Student: How does the starting design, a 63-residue minibinder, sit on its target, a transcriptional repressor from Eubacteriales?

Target: MNQLSENLKANKLKVTPQRLAIYTYLMGTKSHPTVETIYNDLKNDFPTMSLATVYKTVASLRDVHLVKEFNVSEDSNRYDADTSTHSHVICTKCHNVTDYFGKIDLENTIDDLEKLSEFKINSYDINFYGICDKCKNANK

Starting design: SDEELEAFVDFLLDQIEYTPGISAEEFWERALKYYKMMGIPDYEEFRRQFERAQRRRERRRRQ

Predicted complex (target, then binder):
């Protein structure tokens, strides 16, 4: 609550119970949930909270960069409150998402992009898409 | 802040009261679960605010 409330205030978001409940949920999980998963996991504890409220709240957190949004399938976005630079490894068949915190050496590429674009680059996200071992073996 | 804690307590009471027939033991289990989920730093202050809010709601219902 203290640090999360300060994060919300620093981004000019009103500290509401609903917003803090959803933000706290996202900070406490590594599951990369969808909006539906967030709603289903919270509805027993917060029965007055609608799916529409969850969707709007997650979008507001994403828009101020407190939460990352990434696509896993055509109609499925996932959410990650860990805003540190890291990668996601995504199975295109079962849609499993794994975090990869290893260093990817992009120094030369970032230097080139900053010179070419006249940007200062502060962050990046890299997503890898493939087929996990479980799905690979199941096809056989 | 005290105002934010009060708003949280009222919101949590709304969730708990949405489920009629909850026992006193189940009520406090849910309050403690919400306390942990919300990362509230002072359990005794949370509990005092929660009890005050309950008493205020009971007085209003009697009026």
């Amino acid at each position: 609550m203290n640090q999360l409330s300060e994060n919300l205030k620093a981004n000019k978001l009103k500290v509401t119970p609903q917003r803090l409940a959803i933000y706290t949920y996202l900070m406490g999980t590594k599951s990369h949930p969808t909006v539906e998963t967030i709603y289903n996991d919270l509805k027993n504890d917060f029965p007055t909270m609608s799916l529409a409220t969850v969707y709007k709240t997650v979008a507001s957190l994403r828009d101020v960069h407190l939460v990352k949004e990434f696509n896993v399938s055509e109609d499925s976005n996932r959410y990650d409150a860990d805003t540190s630079t890291h990668s996601h490894v995504i199975c295109t068949k079962c849609h499993n998402v794994t975090d990869y915190f290893g260093k990817i050496d992009l120094e030369n590429t970032i230097d080139d992009l900053e010179k070419l674009s006249e940007f200062k680059i502060n962050s990046y996200d890299i997503n890898f898409y493939g087929i996990c071992d479980k799905c690979k073996n199941a096809n056989k | 802040s005290d105002e934010e804690l009060e708003a949280f307590v009222d919101f949590l009471l709304d969730q708990i009261e949405y489920t009629p027939g909850i026992s006193a033991e189940e009520f406090w289990e849910r309050a403690l679960k919400y306390y942990k989920m919300m990362g509230i730093p002072d359990y005794e202050e949370f509990r005092r605010q929660f009890e005050r809010a309950q008493r205020r709601r009971e007085r209003r219902r009697r009026q």

Tutor: It binds, in the model, through two helices. On helix 1, Glu4 forms a salt bridge with target Lys9, Phe8 and Phe11 lie against target Pro17, and Gln15 and Tyr18 meet the target's Pro47–Thr48 loop. Helix 2 faces target Asp45 and Phe46. Every structure here is computed, and every verdict on binding is a prediction from the modelled interface, not a measurement.

Student: Should I prioritize p.Glu4Thr/p.Phe11Ala?

Tutor: No, predicted binding falls sharply, and the mutant has no reliable placement. Threonine cannot keep the salt bridge to target Lys9, and alanine removes the ring covering target Pro17, Gln18 and Phe46. Either loss could be responsible.

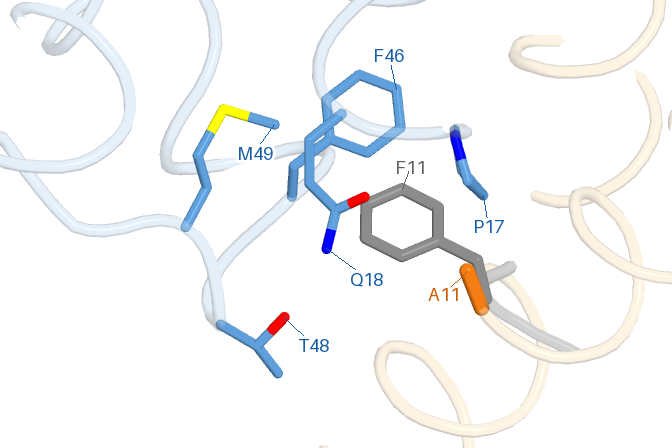
p.Phe11Ala overlaid on the baseline pose near target Pro17, Gln18 and Phe46, with the old side chain gray, the new orange and target residues blue. In every panel, a dashed line is a polar contact in that particular model; the text goes by what most predictions agree on, which may be fewer bonds.

Student: Following p.Asp14Asn/p.Tyr34His, how does the binder compare with the baseline?

Tutor: It is predicted to bind worse, with an uncertain pose. On helix 1, Asp14 only grazes target Thr48. On helix 2, Tyr34 contacts target Phe46 and hydrogen-bonds to the Asp45 backbone. The more polar histidine may fit there poorly, but the swaps can't be separated.

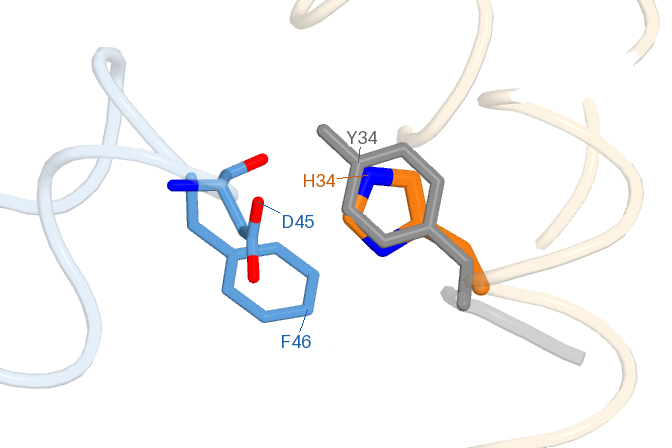
p.Tyr34His beside target Asp45 and Phe46.

Student: What's p.Phe8Leu/p.Pro41Tyr likely to do to binding?

Tutor: Diminish it, the prediction says, leaving no dependable pose. Phe8 rests on target Met1, Pro17 and Leu20, which leucine may fit differently. Pro41 makes no lasting target contact, but replacing a loop proline could disturb the binder's shape.

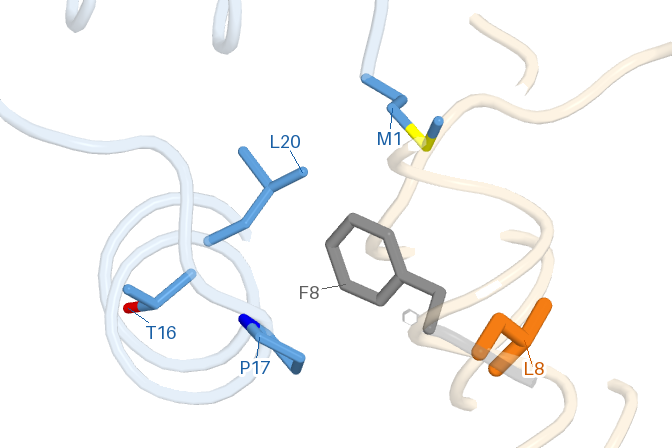
p.Phe8Leu overlaid on the baseline pose near target Met1, Pro17 and Leu20.

Student: Is the p.Glu4Arg/p.Arg30Met version a better binder than the baseline?

Tutor: No, it's predicted to be far poorer, and its placement is unresolved. Arginine puts a positive charge where Glu4 pairs with target Lys9, so repulsion is plausible. Arg30, on helix 2, only brushes target Asn44, though its swap may contribute.

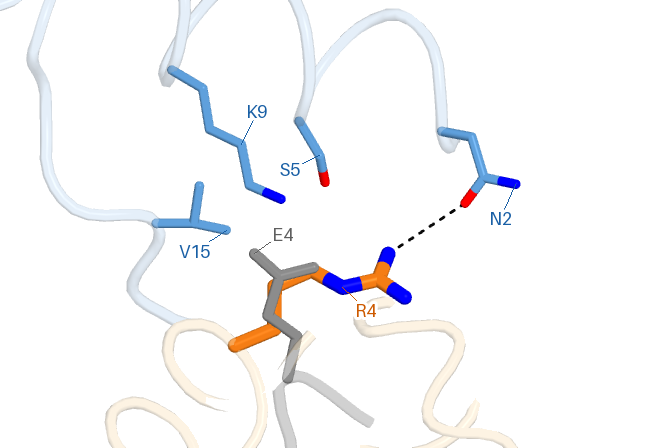
p.Glu4Arg near target Lys9 and Val15.

Student: Is p.Phe11Met predicted to bind less well?

Tutor: Yes, much weaker binding is predicted, with no settled pose. This lone swap isolates position 11. Methionine is hydrophobic but flexible, so I infer that target Pro17, Gln18 and Phe46 favor a broad, rigid ring.

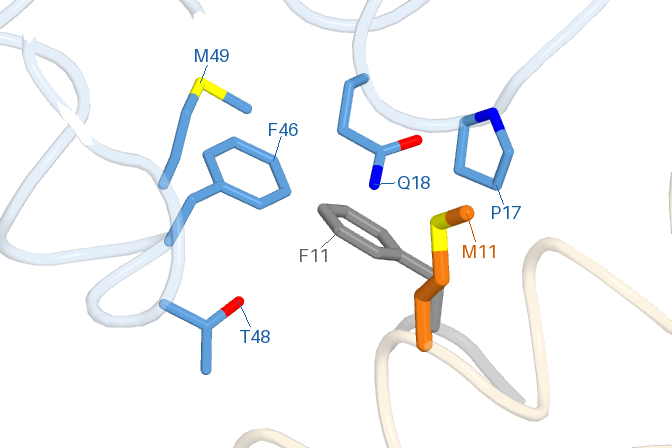
p.Phe11Met overlaid on the baseline pose near target Pro17, Gln18 and Phe46.

Student: Does p.Arg30Leu/p.Lys33Glu lose or gain affinity?

Tutor: It loses a great deal of predicted affinity, and no trustworthy pose emerges. Lys33 forms a salt bridge with target Asp45, which glutamate would probably repel. Losing Arg30 removes another positive charge nearby.

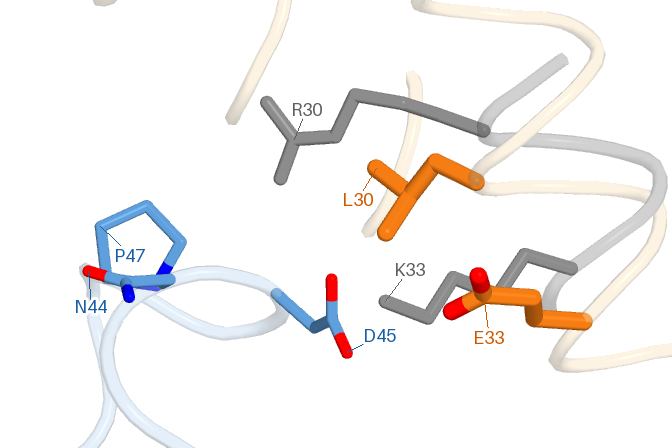
p.Arg30Leu/p.Lys33Glu overlaid on the baseline pose near target Asn44 and Asp45.

Student: Is p.Gln15Asp/p.Met37Gln worth prioritizing?

Tutor: No, modelled binding drops steeply, and the pose is unclear. Gln15 hydrogen-bonds to target Thr48, including its backbone, and the shorter aspartate may not reach. On helix 2, glutamine also makes Met37's contact site against target Phe46 more polar.

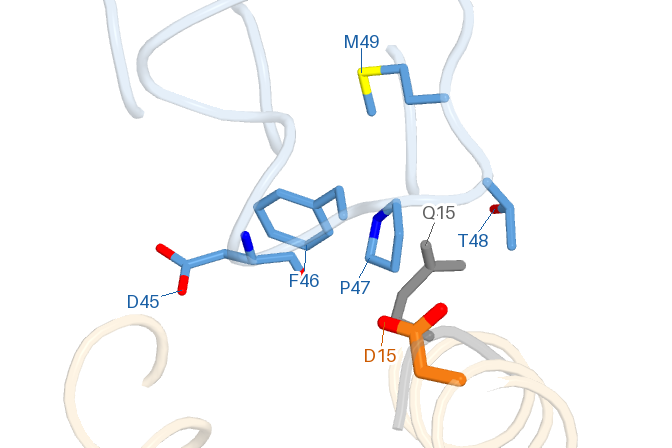
p.Gln15Asp overlaid on the baseline pose near target Phe46, Pro47 and Thr48.

Student: How does p.Lys33Asn/p.Met37Gln compare with the baseline?

Tutor: It is predicted to bind far worse, without a convincing placement. Asparagine has no charge to pair with target Asp45, and Met37 is again lost from target Phe46. With p.Met37Gln shared between this mutant and the previous one, blame stays open.

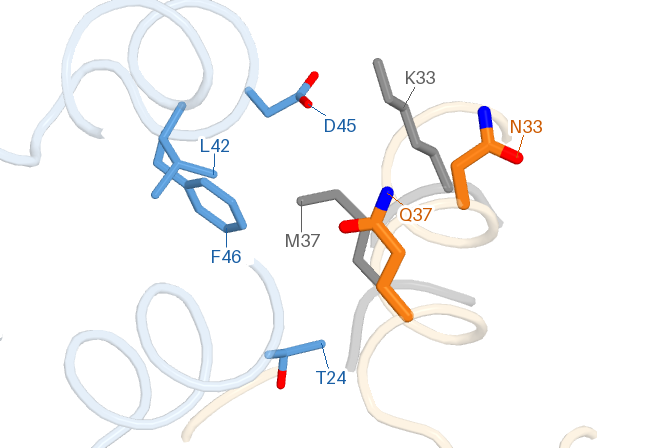
p.Lys33Asn/p.Met37Gln overlaid on the baseline pose near target Asp45 and Phe46.

Student: What's the likely effect of p.Gln15Glu/p.Tyr34Arg?

Tutor: A large predicted loss of binding, with no firm pose. Glutamate matches Gln15 in length but cannot donate a hydrogen bond at target Thr48. Both swaps also bring charge beside target Phe46, which is probably unfavorable.

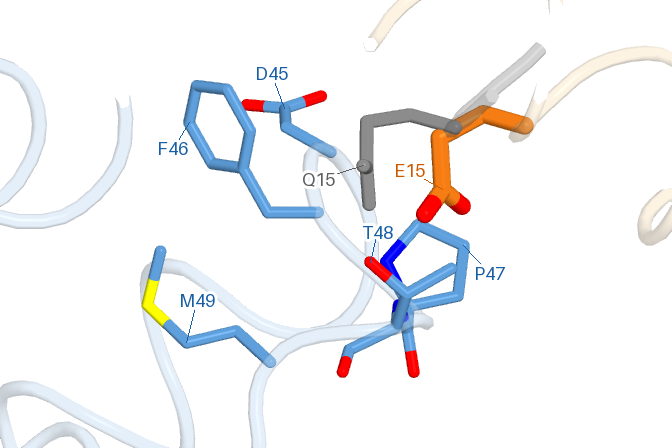
p.Gln15Glu overlaid on the baseline pose near target Phe46, Pro47 and Thr48.

Student: Is p.Phe11Thr/p.Met38Tyr the better binder?

Tutor: No, it's much poorer in the prediction, and where it sits is uncertain. Threonine removes the ring at position 11. Tyrosine may also crowd the spot on target Ala21 and Phe46 that helix 2's Met38 occupies.

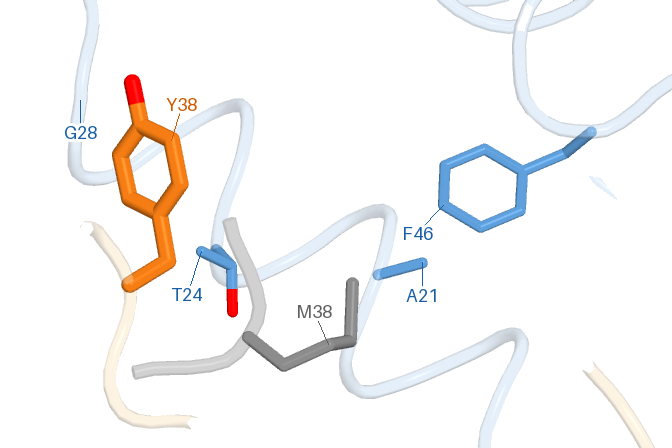
p.Met38Tyr overlaid on the baseline pose near target Ala21, Thr24 and Phe46.

Student: Is p.Phe8Val/p.Phe11Trp expected to bind less well?

Tutor: No, better binding is expected, and this becomes the baseline. Trp11 keeps target Pro17, Gln18 and Phe46 and adds Met49. Val8 holds Pro17 but gives up Met1 and Leu20. Perhaps the small residue makes room for the larger ring, though neither swap is isolated. Elsewhere, Arg30 gains a salt bridge with target Asp45, while Tyr34 loses its hydrogen bond.

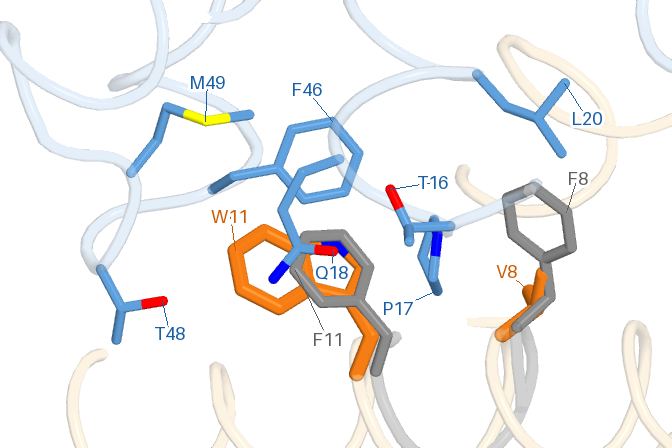
p.Phe8Val/p.Phe11Trp near target Pro17, Gln18, Phe46 and Met49.

Student: Does p.Asp2Gln/p.Asp14Glu lose or gain affinity?

Tutor: It gains predicted affinity, so both swaps carry forward. Position 2 has no stable target contact either way, while the longer Glu14 now rests on target Thr48. The pose shifts: Leu5 reaches target Met1, Leu12 reaches Phe46, and Tyr34 regains its hydrogen bond, though Arg30 loosens from Asp45. Extra reach may help, but the credit belongs to the pair.

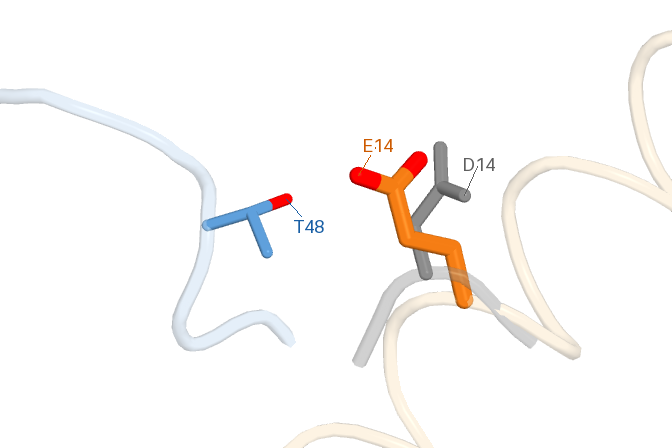
p.Asp14Glu beside target Thr48.

Student: Should p.Val8Phe/p.Trp11Phe be a priority?

Tutor: No, predicted binding falls a long way. With the starting residues restored, Phe11 misses target Met49 and the bulkier Phe8 scarcely meets Pro17. Leu5 and Leu12 lose their new contacts too, suggesting that Val8 and Trp11 together seat the helix better.

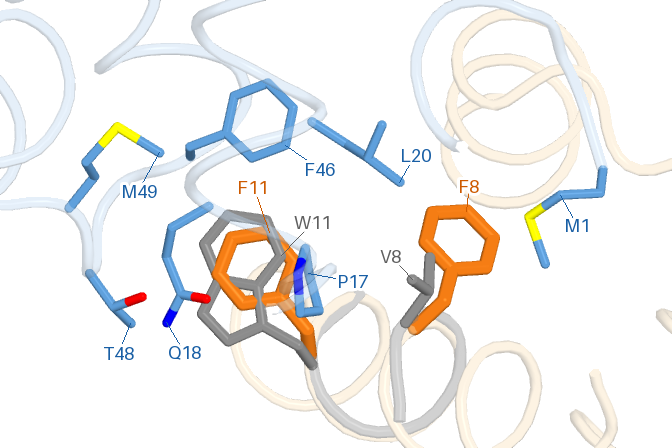
p.Val8Phe/p.Trp11Phe near target Pro17, Phe46 and Met49.

Student: After p.Val8Leu/p.Met38Asn, how does the binder compare?

Tutor: It binds worse than the baseline in the model. Leu8 keeps target Pro17. Met38 nestles against target Pro17, Leu20 and Ala21, whereas Asn38 touches Met1 and Asn2 in a shifted pose. Arg30 gains contacts with target Asp45, but these apparently can't offset the lost nonpolar packing.

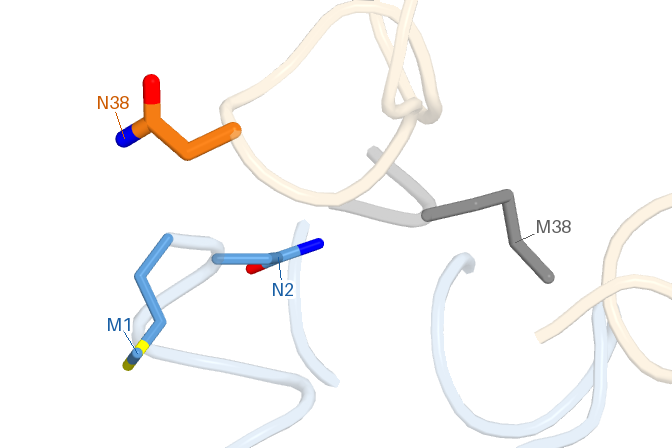
p.Met38Asn near target Met1 and Asn2, with the baseline binder overlaid on the new pose.

Student: What's p.Glu14Tyr likely to do?

Tutor: Greatly diminish predicted binding. Tyr14 still meets target Thr48, so the local contacts don't explain it. Farther away, Leu5 loses target Met1, Met37 loses Asp45, and Met38 loses its backbone hydrogen bond to Asn2. The ring may subtly unsettle the fit.

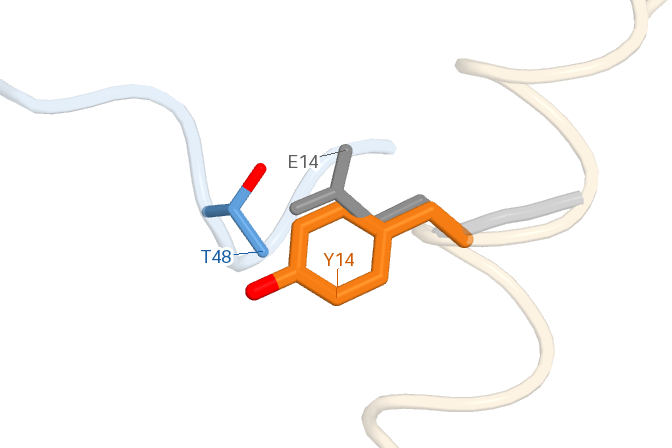
p.Glu14Tyr beside target Thr48.

Student: Is p.Tyr34Leu a better binder than the baseline?

Tutor: Yes, it's predicted to be better, and it is kept. Leu34 still lies against target Asp45 and Phe46. Tyrosine's hydrogen bond to the Asp45 backbone goes, but Arg30 now makes one, and Val8 reaches target Met1. Given the histidine and arginine mutants, this site seems to value nonpolar contact over a polar group.

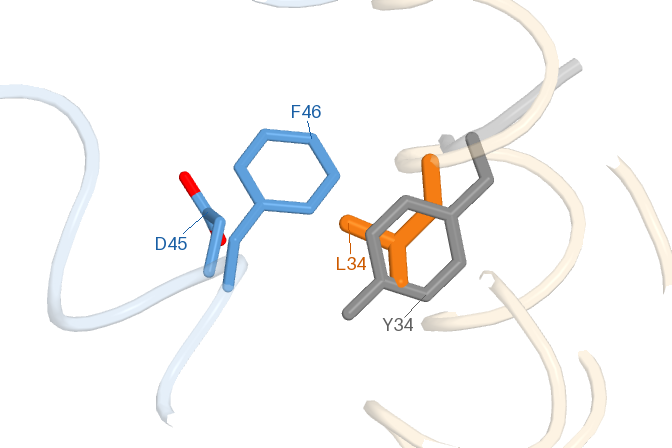
p.Tyr34Leu beside target Asp45 and Phe46.

Student: Which design is best overall?

Tutor: That one, carrying p.Asp2Gln/p.Phe8Val/p.Phe11Trp/p.Asp14Glu/p.Tyr34Leu. It is predicted to bind far better than the start, with a confidently modelled interface.

Final design: SQEELEAVVDWLLEQIEYTPGISAEEFWERALKLYKMMGIPDYEEFRRQFERAQRRRERRRRQ

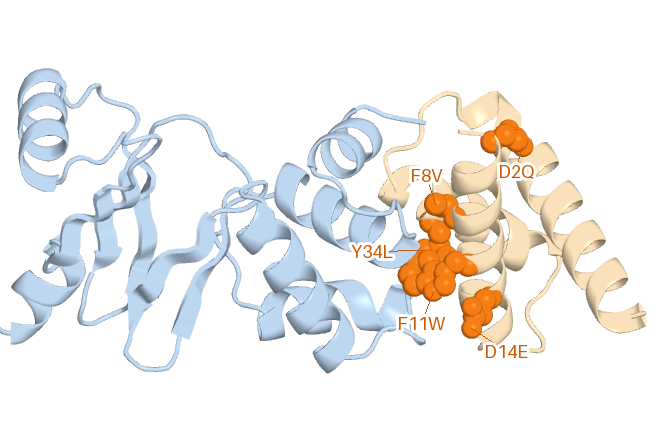
The final complex, with the target pale blue, the binder pale orange and side chains that differ from the start as orange spheres.

Student: So what does this target want from a binder?

Tutor: The predictions favor a nonpolar center over target Pro17 and Phe46. That means a large aromatic at binder position 11, best as tryptophan paired with a small Val8, supported by Leu5, Leu12, Leu34, Met37 and Met38.

Around it, they favor Glu4 opposite target Lys9, Lys33 and Arg30 facing target Asp45, and Gln15 hydrogen-bonding to target Thr48, flanked by Glu14 and Tyr18.

They disfavor non-aromatic residues at 11, tyrosine at 14, acids at 15, reversed charges at 4 or 33, and more polar replacements at 34, 37 or 38. The evidence is clearest for p.Phe11Met, p.Glu14Tyr and p.Tyr34Leu, which stand alone; the rest is inferred from paired swaps and modelled contacts.